Target, the 52 kDa repressor of the inhibitor of the protein kinase from Trachymyrmex (possibly one domain of it): MSKGGFSCVMCKNISGRNAGIKFFRFPKDPEMSKLWLKSCNRMIDRTTEELYKNYRICSDHFNENMYLNDLKTRLLPAAIPNAT

Starting binder, a 123-residue nanobody: QWQLVESGGGLVQAGGSLRLSCTASGFTVSTNVIGWYRQTAGNEREWVAFILSDGRTRYADSVKGRFTISRDNAKNTVYLQMNSLKPEDTAVYYCAAYKVGDEPNSVDFTSYWGQGTPVTVSS

Folding the sequences together gives this model.
């Protein structure tokens, strides 16, 4: 297997370093993926599929009301990360 | 097969009220995330409200305080009570159900949609 771990595209957080921080894949849906990409405020020249496969945004970038559960392990279908 | 049927749309004057219904078959509304969306011609669907499996609710800012989502588990039906309606609430309203997957930290769902129920709010 490849090395473990992945990083947040919007900040310096890396999986496994900060307990309690969760990491979410970009949506497969092209319109939602575009909205997430817009929130990143940077040019990322990747397809929707590449974003889904390789890019993540961590839980620090979502409002509390965007979660399905208190453990922050699942987001609402309409969740969009906060713009920086 | 998972199916959703919306009803209750119609014409109403501004300031009025309307209750939409979404009856589910093939699955149980109380064990899934159910939501209402709306769409105007030429625009993307926008979310309006969600009811979570534990009964907690979420609302878009544009409807908070005016709309209430609820469910009746015995009838396997989710409702959207719309009060203080405005002309800008004019749209086709869609009920959606989301099958939550087993993988944690996922935003991807299998979504199921009804046919839509049109609402017109006249001034």
């Amino acid at each position: 297997m490849s090395k473990g771990g992945f990083s947040c595209v919007m900040c310096k957080n890396i999986s496994g370093r900060n307990a309690g921080i969760k990491f979410f894949r970009f949506p497969k849906d092209p319109e939602m993926s575009k909205l997430w990409l817009k929130s990143c405020n940077r040019m990322i020249d990747r397809t929707t599929e590449e974003l889904y496969k390789n890019y993540r945004i961590c839980s620090d970038h979502f409002n509390e009301n965007m979660y399905l559960n208190d453990l922050k392990t699942r987001l609402l279908p309409a969740a969009i990360p906060n713009a920086t | 097969q998972w199916q959703l049927v919306e009803s209750g749309g119609g014409l109403v004057q501004a300031g009025g009220s309307l209750r939409l219904s979404c009856t589910a078959s093939g699955f149980t509304v109380s064990t899934n995330v159910i939501g209402w969306y709306r769409q105007t011609a030429g625009n993307e669907r926008e979310w309006v409200a969600f009811i979570l499996s534990d009964g907690r609710t979420r609302y878009a800012d544009s409807v908070k305080g005016r709309f209430t989502i609820s469910r009746d588990n015995a009838k396997n039906t989710v409702y959207l009570q719309m009060n203080s309606l405005k002309p800008e609430d004019t749209a086709v309203y869609y009920c959606a159900a989301y099958k939550v997957g087993d993988e944690p930290n996922s935003v991807d769902f299998t979504s199921y949609w009804g046919q839509g129920t049109p609402v017109t709010v006249s001034s």

The site centres on a target loop running from Tyr67 to Ala78, with Asn65 just before it and Phe24, Pro27, Lys28 and Trp36 alongside. The binder's CDR2 meets target Asn65, Leu68, Asp70 and Leu76 to Ala78, while CDR3 reaches across Thr73 and Arg74 toward Trp36. Numbering is sequential along each chain and follows no antibody scheme. All structures and all effects of swaps are computed predictions, not measurements. Each variant is compared with its parent, the best design up to that point.

R58F with E103W — predicted call: far worse. In the parent, binder Arg58 hydrogen-bonds to the backbone of target Asn65 and Tyr67, and binder Glu103 uses its own backbone to bond with target Arg74. The variant cannot be placed reliably on the target, so its contacts are unknown, and this comparison cannot divide the blame between the swaps.

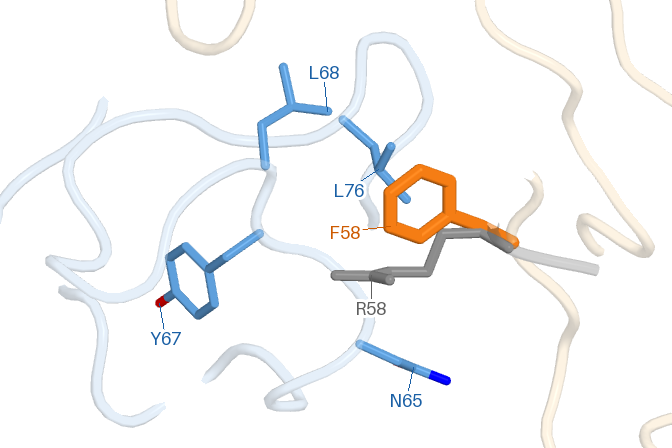
R58F, with the old side chain in gray, the new one in orange, and target Asn65, Tyr67, Leu68 and Leu76 in blue. The close-ups each come from a single predicted structure, whose polar contacts are dashed; some don't hold up in repeat predictions, and the text doesn't count them.

Think of Y98F as a predicted upgrade to binding, and the new parent. This CDR3 ring rests against target Pro77 with or without its hydroxyl. Elsewhere, binder Glu103 gains a hydrogen bond to target Tyr52, while binder Asp102 loses its backbone bond to target Arg74. A less polar ring may suit the proline surface, though the contacts do not settle the cause.

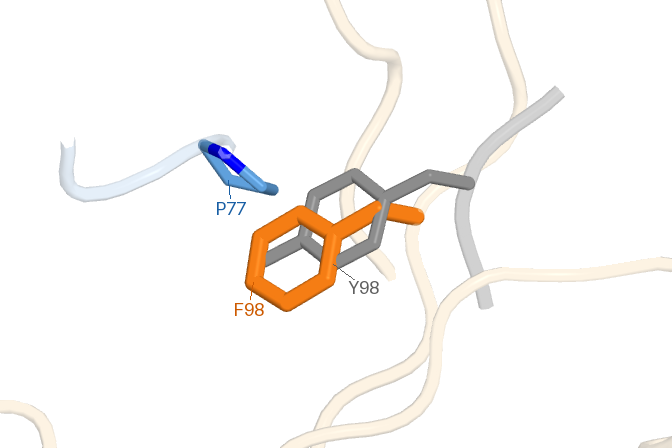
Y98F beside target Pro77.

F98Y with V100T on the binder: predicted binding down against the parent. Restored Tyr98 still meets target Pro77, but Thr100 only grazes target Arg74, which valine lay against. Both swaps add a hydroxyl where a nonpolar side chain made contact. Since one undoes the previous gain, the cost of threonine itself is uncertain.

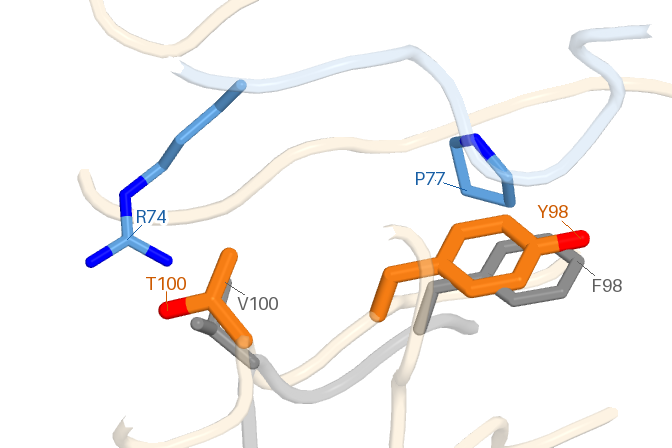
F98Y and V100T with target Arg74 and Pro77.

The S106F variant is predicted to engage the target less strongly than the parent does. Binder Ser106 in CDR3 lightly brushes target Phe24, Thr73, Arg74 and Leu75; phenylalanine brushes only Thr73. Binder Val33 also loses target Leu68, and the bond from binder Glu103 to target Tyr52 disappears. The large ring probably shifts the loop without finding a surface of its own.

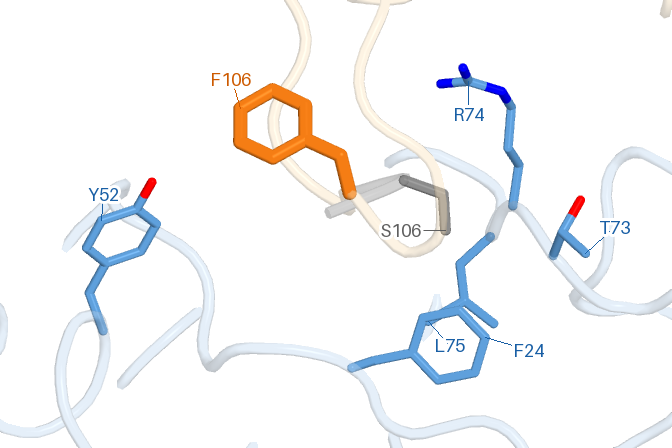
S106F among target Phe24, Tyr52, Thr73, Arg74 and Leu75.

V33K — predicted call: far worse. Binder Val33 in CDR1 sits against target Leu68, and with lysine there, no dependable model of the complex emerges. A likely reason is that a charged side chain is costly to bury against a hydrophobic surface that offers nothing to neutralize it.

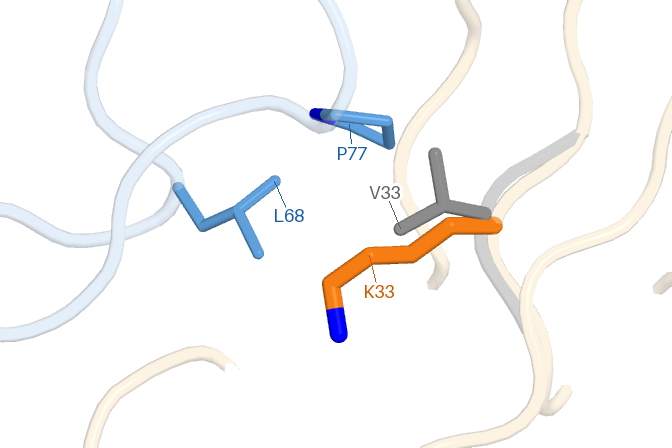
V33K laid onto the parent's pose, with target Leu68 and Pro77.

Think of N105Y as an upgrade to modelled binding, and it is carried forward. In the parent, Asn105 of CDR3 makes only glancing contact with target Arg25. Tyr105 lies against target Lys22, Phe24 and Thr73, and its backbone hydrogen-bonds to the backbones of Arg25 and Thr73. The broad ring plausibly holds the loop where the main chains can pair. Binder Asp102 regains its bond to target Arg74, while binder Glu103 gives up its bond to target Tyr52, which therefore looks dispensable.

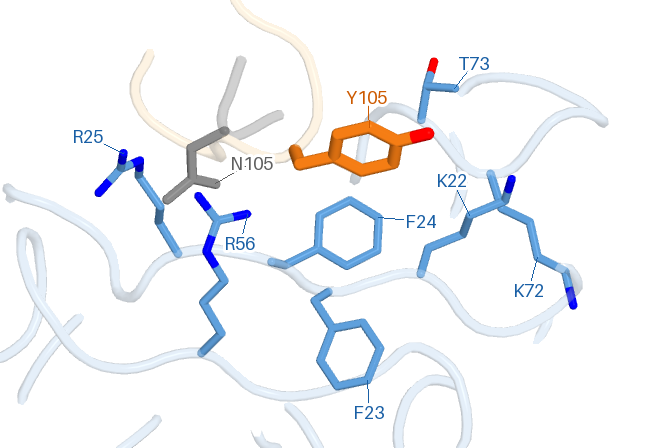
N105Y with target Lys22, Phe23, Phe24, Arg25, Arg56, Lys72 and Thr73.

D102W on the binder: predicted binding about flat, so the parent stays. Both residues at this CDR3 position bond to target Arg74 through their backbone, and the indole adds no contact. An interaction made by the main chain can survive a drastic side-chain change, which probably explains the indifference.

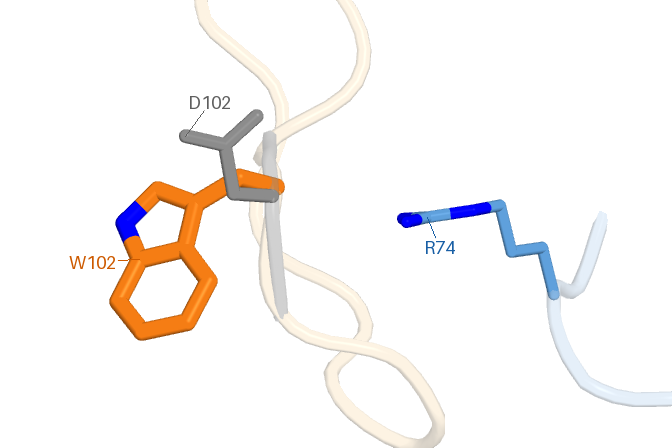
D102W beside target Arg74.

The R56F variant is expected to bind less strongly than the parent. Binder Arg56 in CDR2 forms a salt bridge with target Asp70, whereas phenylalanine finds no lasting contact. The swap appears to surrender a charge pair and get nothing back, as an uncharged ring is a poor partner for a carboxylate.

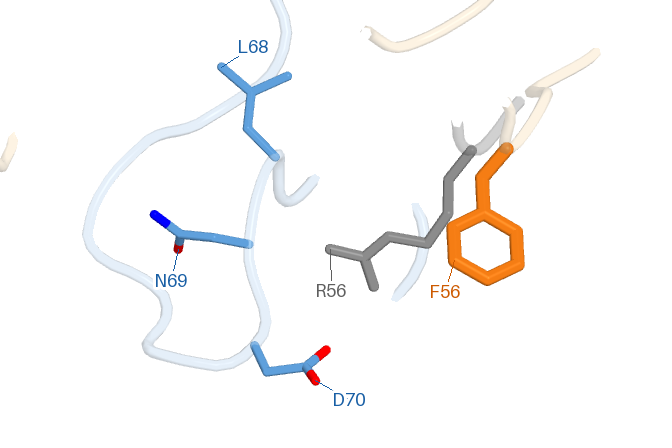
Binder swap R56F near target Leu68, Asn69 and Asp70.

Y105W — predicted call: worse. Tryptophan covers target Lys22, Phe24 and Thr73 as tyrosine does and keeps the backbone bond to Arg25, but the backbone bond to Thr73 is gone. The bulkier ring may nudge the binder's main chain out of position for that pairing.

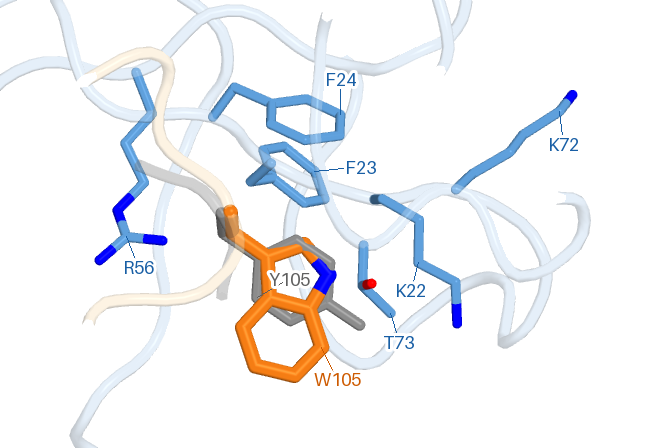
Y105W with target Lys22, Phe23, Phe24, Arg56, Lys72 and Thr73.

Think of F50E with G101N as a large downgrade to predicted binding. In the parent, Phe50 of CDR2 spans target Leu76, Pro77 and Ala78, and the backbone of Gly101 in CDR3 bonds to target Arg74. The variant has no trustworthy bound arrangement. A charge on that nonpolar patch is a plausible cause, but so is losing glycine's backbone freedom, and neither swap is tested alone.

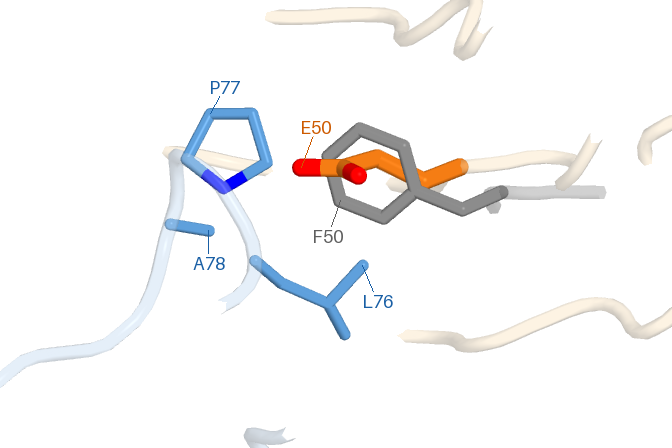
F50E with target Leu76, Pro77 and Ala78.

Y105L on the binder: computed binding down against the parent. Leucine retains the contacts with target Lys22, Phe24 and Thr73 and the backbone bonds to Arg25 and Thr73, so the contacts do not explain the drop. Taken with the tryptophan result, it suggests that this surface prefers a flat ring of tyrosine's size, or perhaps its hydroxyl.

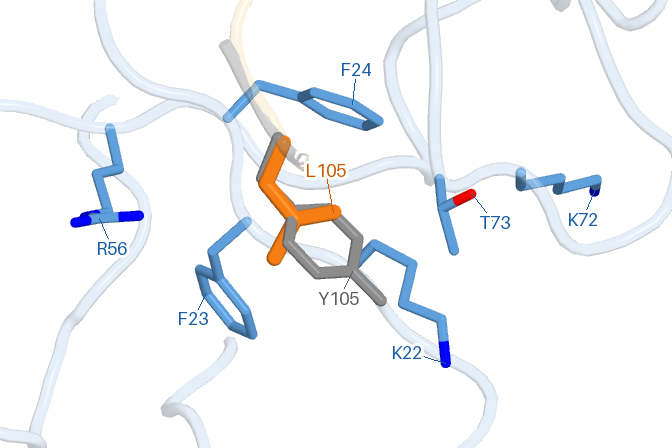
Y105L with target Lys22, Phe23, Phe24, Arg56, Lys72 and Thr73.

The L52W variant is predicted to engage the target far less strongly than the parent does. Binder Leu52 in CDR2 leans on target Leu68, and with tryptophan the binder's placement becomes uncertain. Both side chains are hydrophobic, so size or shape is the likelier problem: there may be no room for an indole.

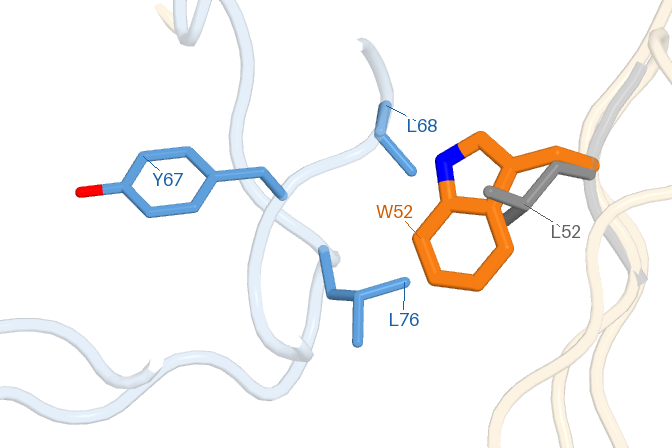
L52W laid onto the parent's pose, with target Tyr67, Leu68 and Leu76.

L52V with V107Q — predicted call: about the same, and neither swap is kept. Binder Val52 still reaches target Leu68. In CDR3, Gln107 preserves valine's contacts with target Pro27, Trp36 and Leu75 and adds a hydrogen bond to the Leu76 backbone, while binder Asp108 gains a salt bridge to target Lys28. The new polar bonds may only repay the cost of shedding water, or the two swaps may offset each other.

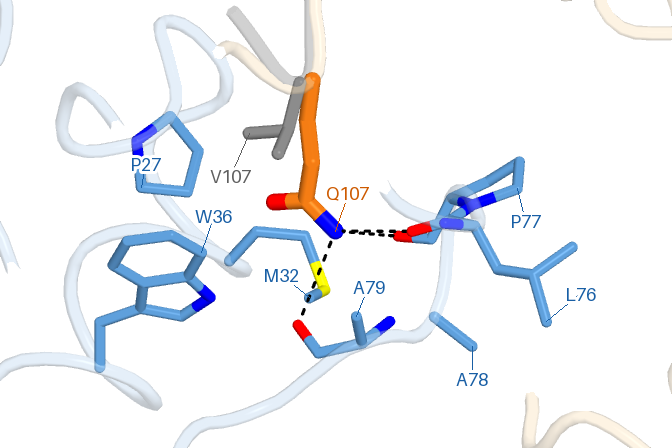
V107Q with target Pro27, Met32, Trp36, Leu76, Pro77, Ala78 and Ala79.

Think of V33L with S106T as an expected upgrade to binding; both swaps enter the parent. Binder Leu33 keeps valine's contacts with target Leu68 and Pro77 and extends to Leu76. Binder Thr106, like serine, only skims target Phe24 and Tyr52, and now Arg25 too. Fuller coverage of the hydrophobic patch is a reasonable explanation, and it fits the lysine result at position 33, but the gain belongs to the pair.

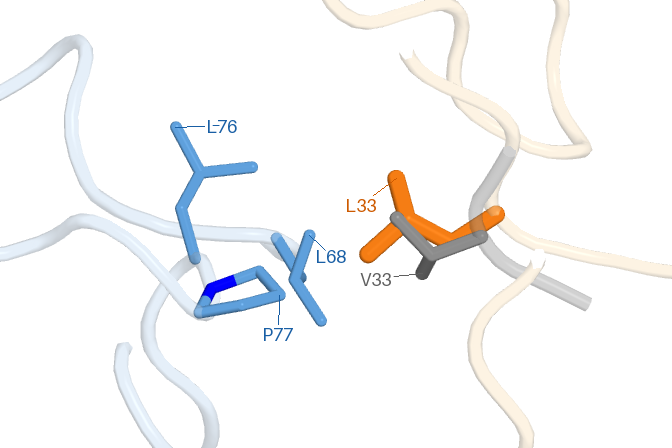
V33L with target Leu68, Leu76 and Pro77.

R58F alone on the binder: predicted binding far below the parent's. Phenylalanine still rests on target Asn65 and Leu76, but it cannot donate arginine's hydrogen bonds to the Asn65 and Tyr67 backbone. Binder Trp47 also loses target Met66, and the salt bridge from binder Arg56 to target Asp70 breaks. Arg58 thus seems to position this whole side of the interface, and its loss could account for the earlier result with E103W.

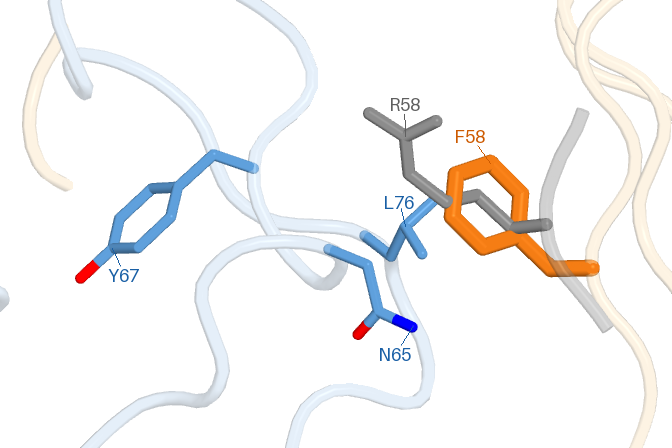
R58F with target Asn65, Tyr67 and Leu76.

The variant with P104I and V107P is predicted to engage the target more strongly than the parent does, and both swaps are kept. Binder Ile104 settles against target Thr73 and Arg74, which proline hardly reached. Binder Pro107 keeps target Pro27 and Trp36, trades Leu75 for Arg25, and forms a backbone-to-backbone bond with Lys28. Binder Val100 now meets target Leu68, binder Thr106 meets target Tyr52, and binder Asp108 forms a salt bridge with target Lys28. In exchange, binder Arg58 loses its bond to target Asn65, and binder Phe109 leaves target Leu68. Relocating the proline may reshape CDR3 for a closer fit, though neither swap is isolated.

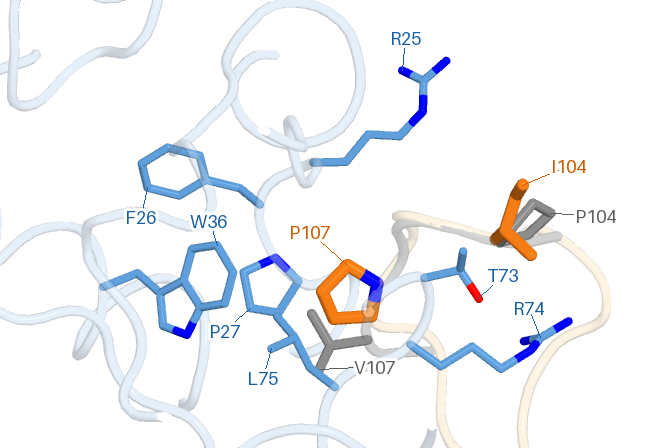
V107P and P104I with target Arg25, Phe26, Pro27, Trp36, Thr73, Arg74 and Leu75.

The best design overall carries V33L, Y98F, P104I, N105Y, S106T and V107P. Its interface is modelled with confidence, and its predicted binding is far better than that of the starting nanobody.

Its sequence: QWQLVESGGGLVQAGGSLRLSCTASGFTVSTNLIGWYRQTAGNEREWVAFILSDGRTRYADSVKGRFTISRDNAKNTVYLQMNSLKPEDTAVYYCAAFKVGDEIYTPDFTSYWGQGTPVTVSS

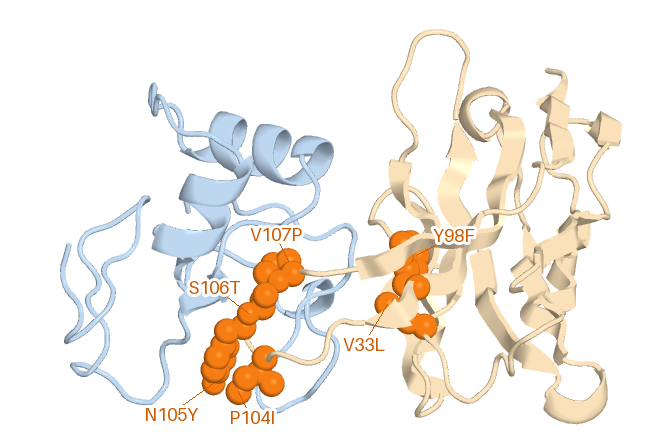
The whole final complex, with the target in pale blue, the binder in pale orange, and side chains that differ from the start as orange spheres.

The predictions favor a binder that covers target Leu68 and Leu76 to Ala78 with nonpolar side chains of fitting size: phenylalanine at binder positions 50 and 98, and a modest aliphatic residue such as leucine at 33 and 52. Beside that patch they favor two binder arginines, Arg56 to pair with target Asp70 and Arg58 to bond with the target backbone at Tyr67. In CDR3, they favor Tyr105 against target Lys22, Phe24 and Thr73, flanked by Ile104, a small residue at 106 and Pro107, with main-chain bonds to target Arg25, Lys28, Thr73 and Arg74. Binder position 102 works through its backbone and tolerates tryptophan without benefit.

On the binder, the predictions argue against lysine at 33, tryptophan at 52, phenylalanine at 56, 58 or 106, and tryptophan or leucine in place of Tyr105. Glu50, Thr100 and Asn101 also warrant caution, although each appears only alongside another swap.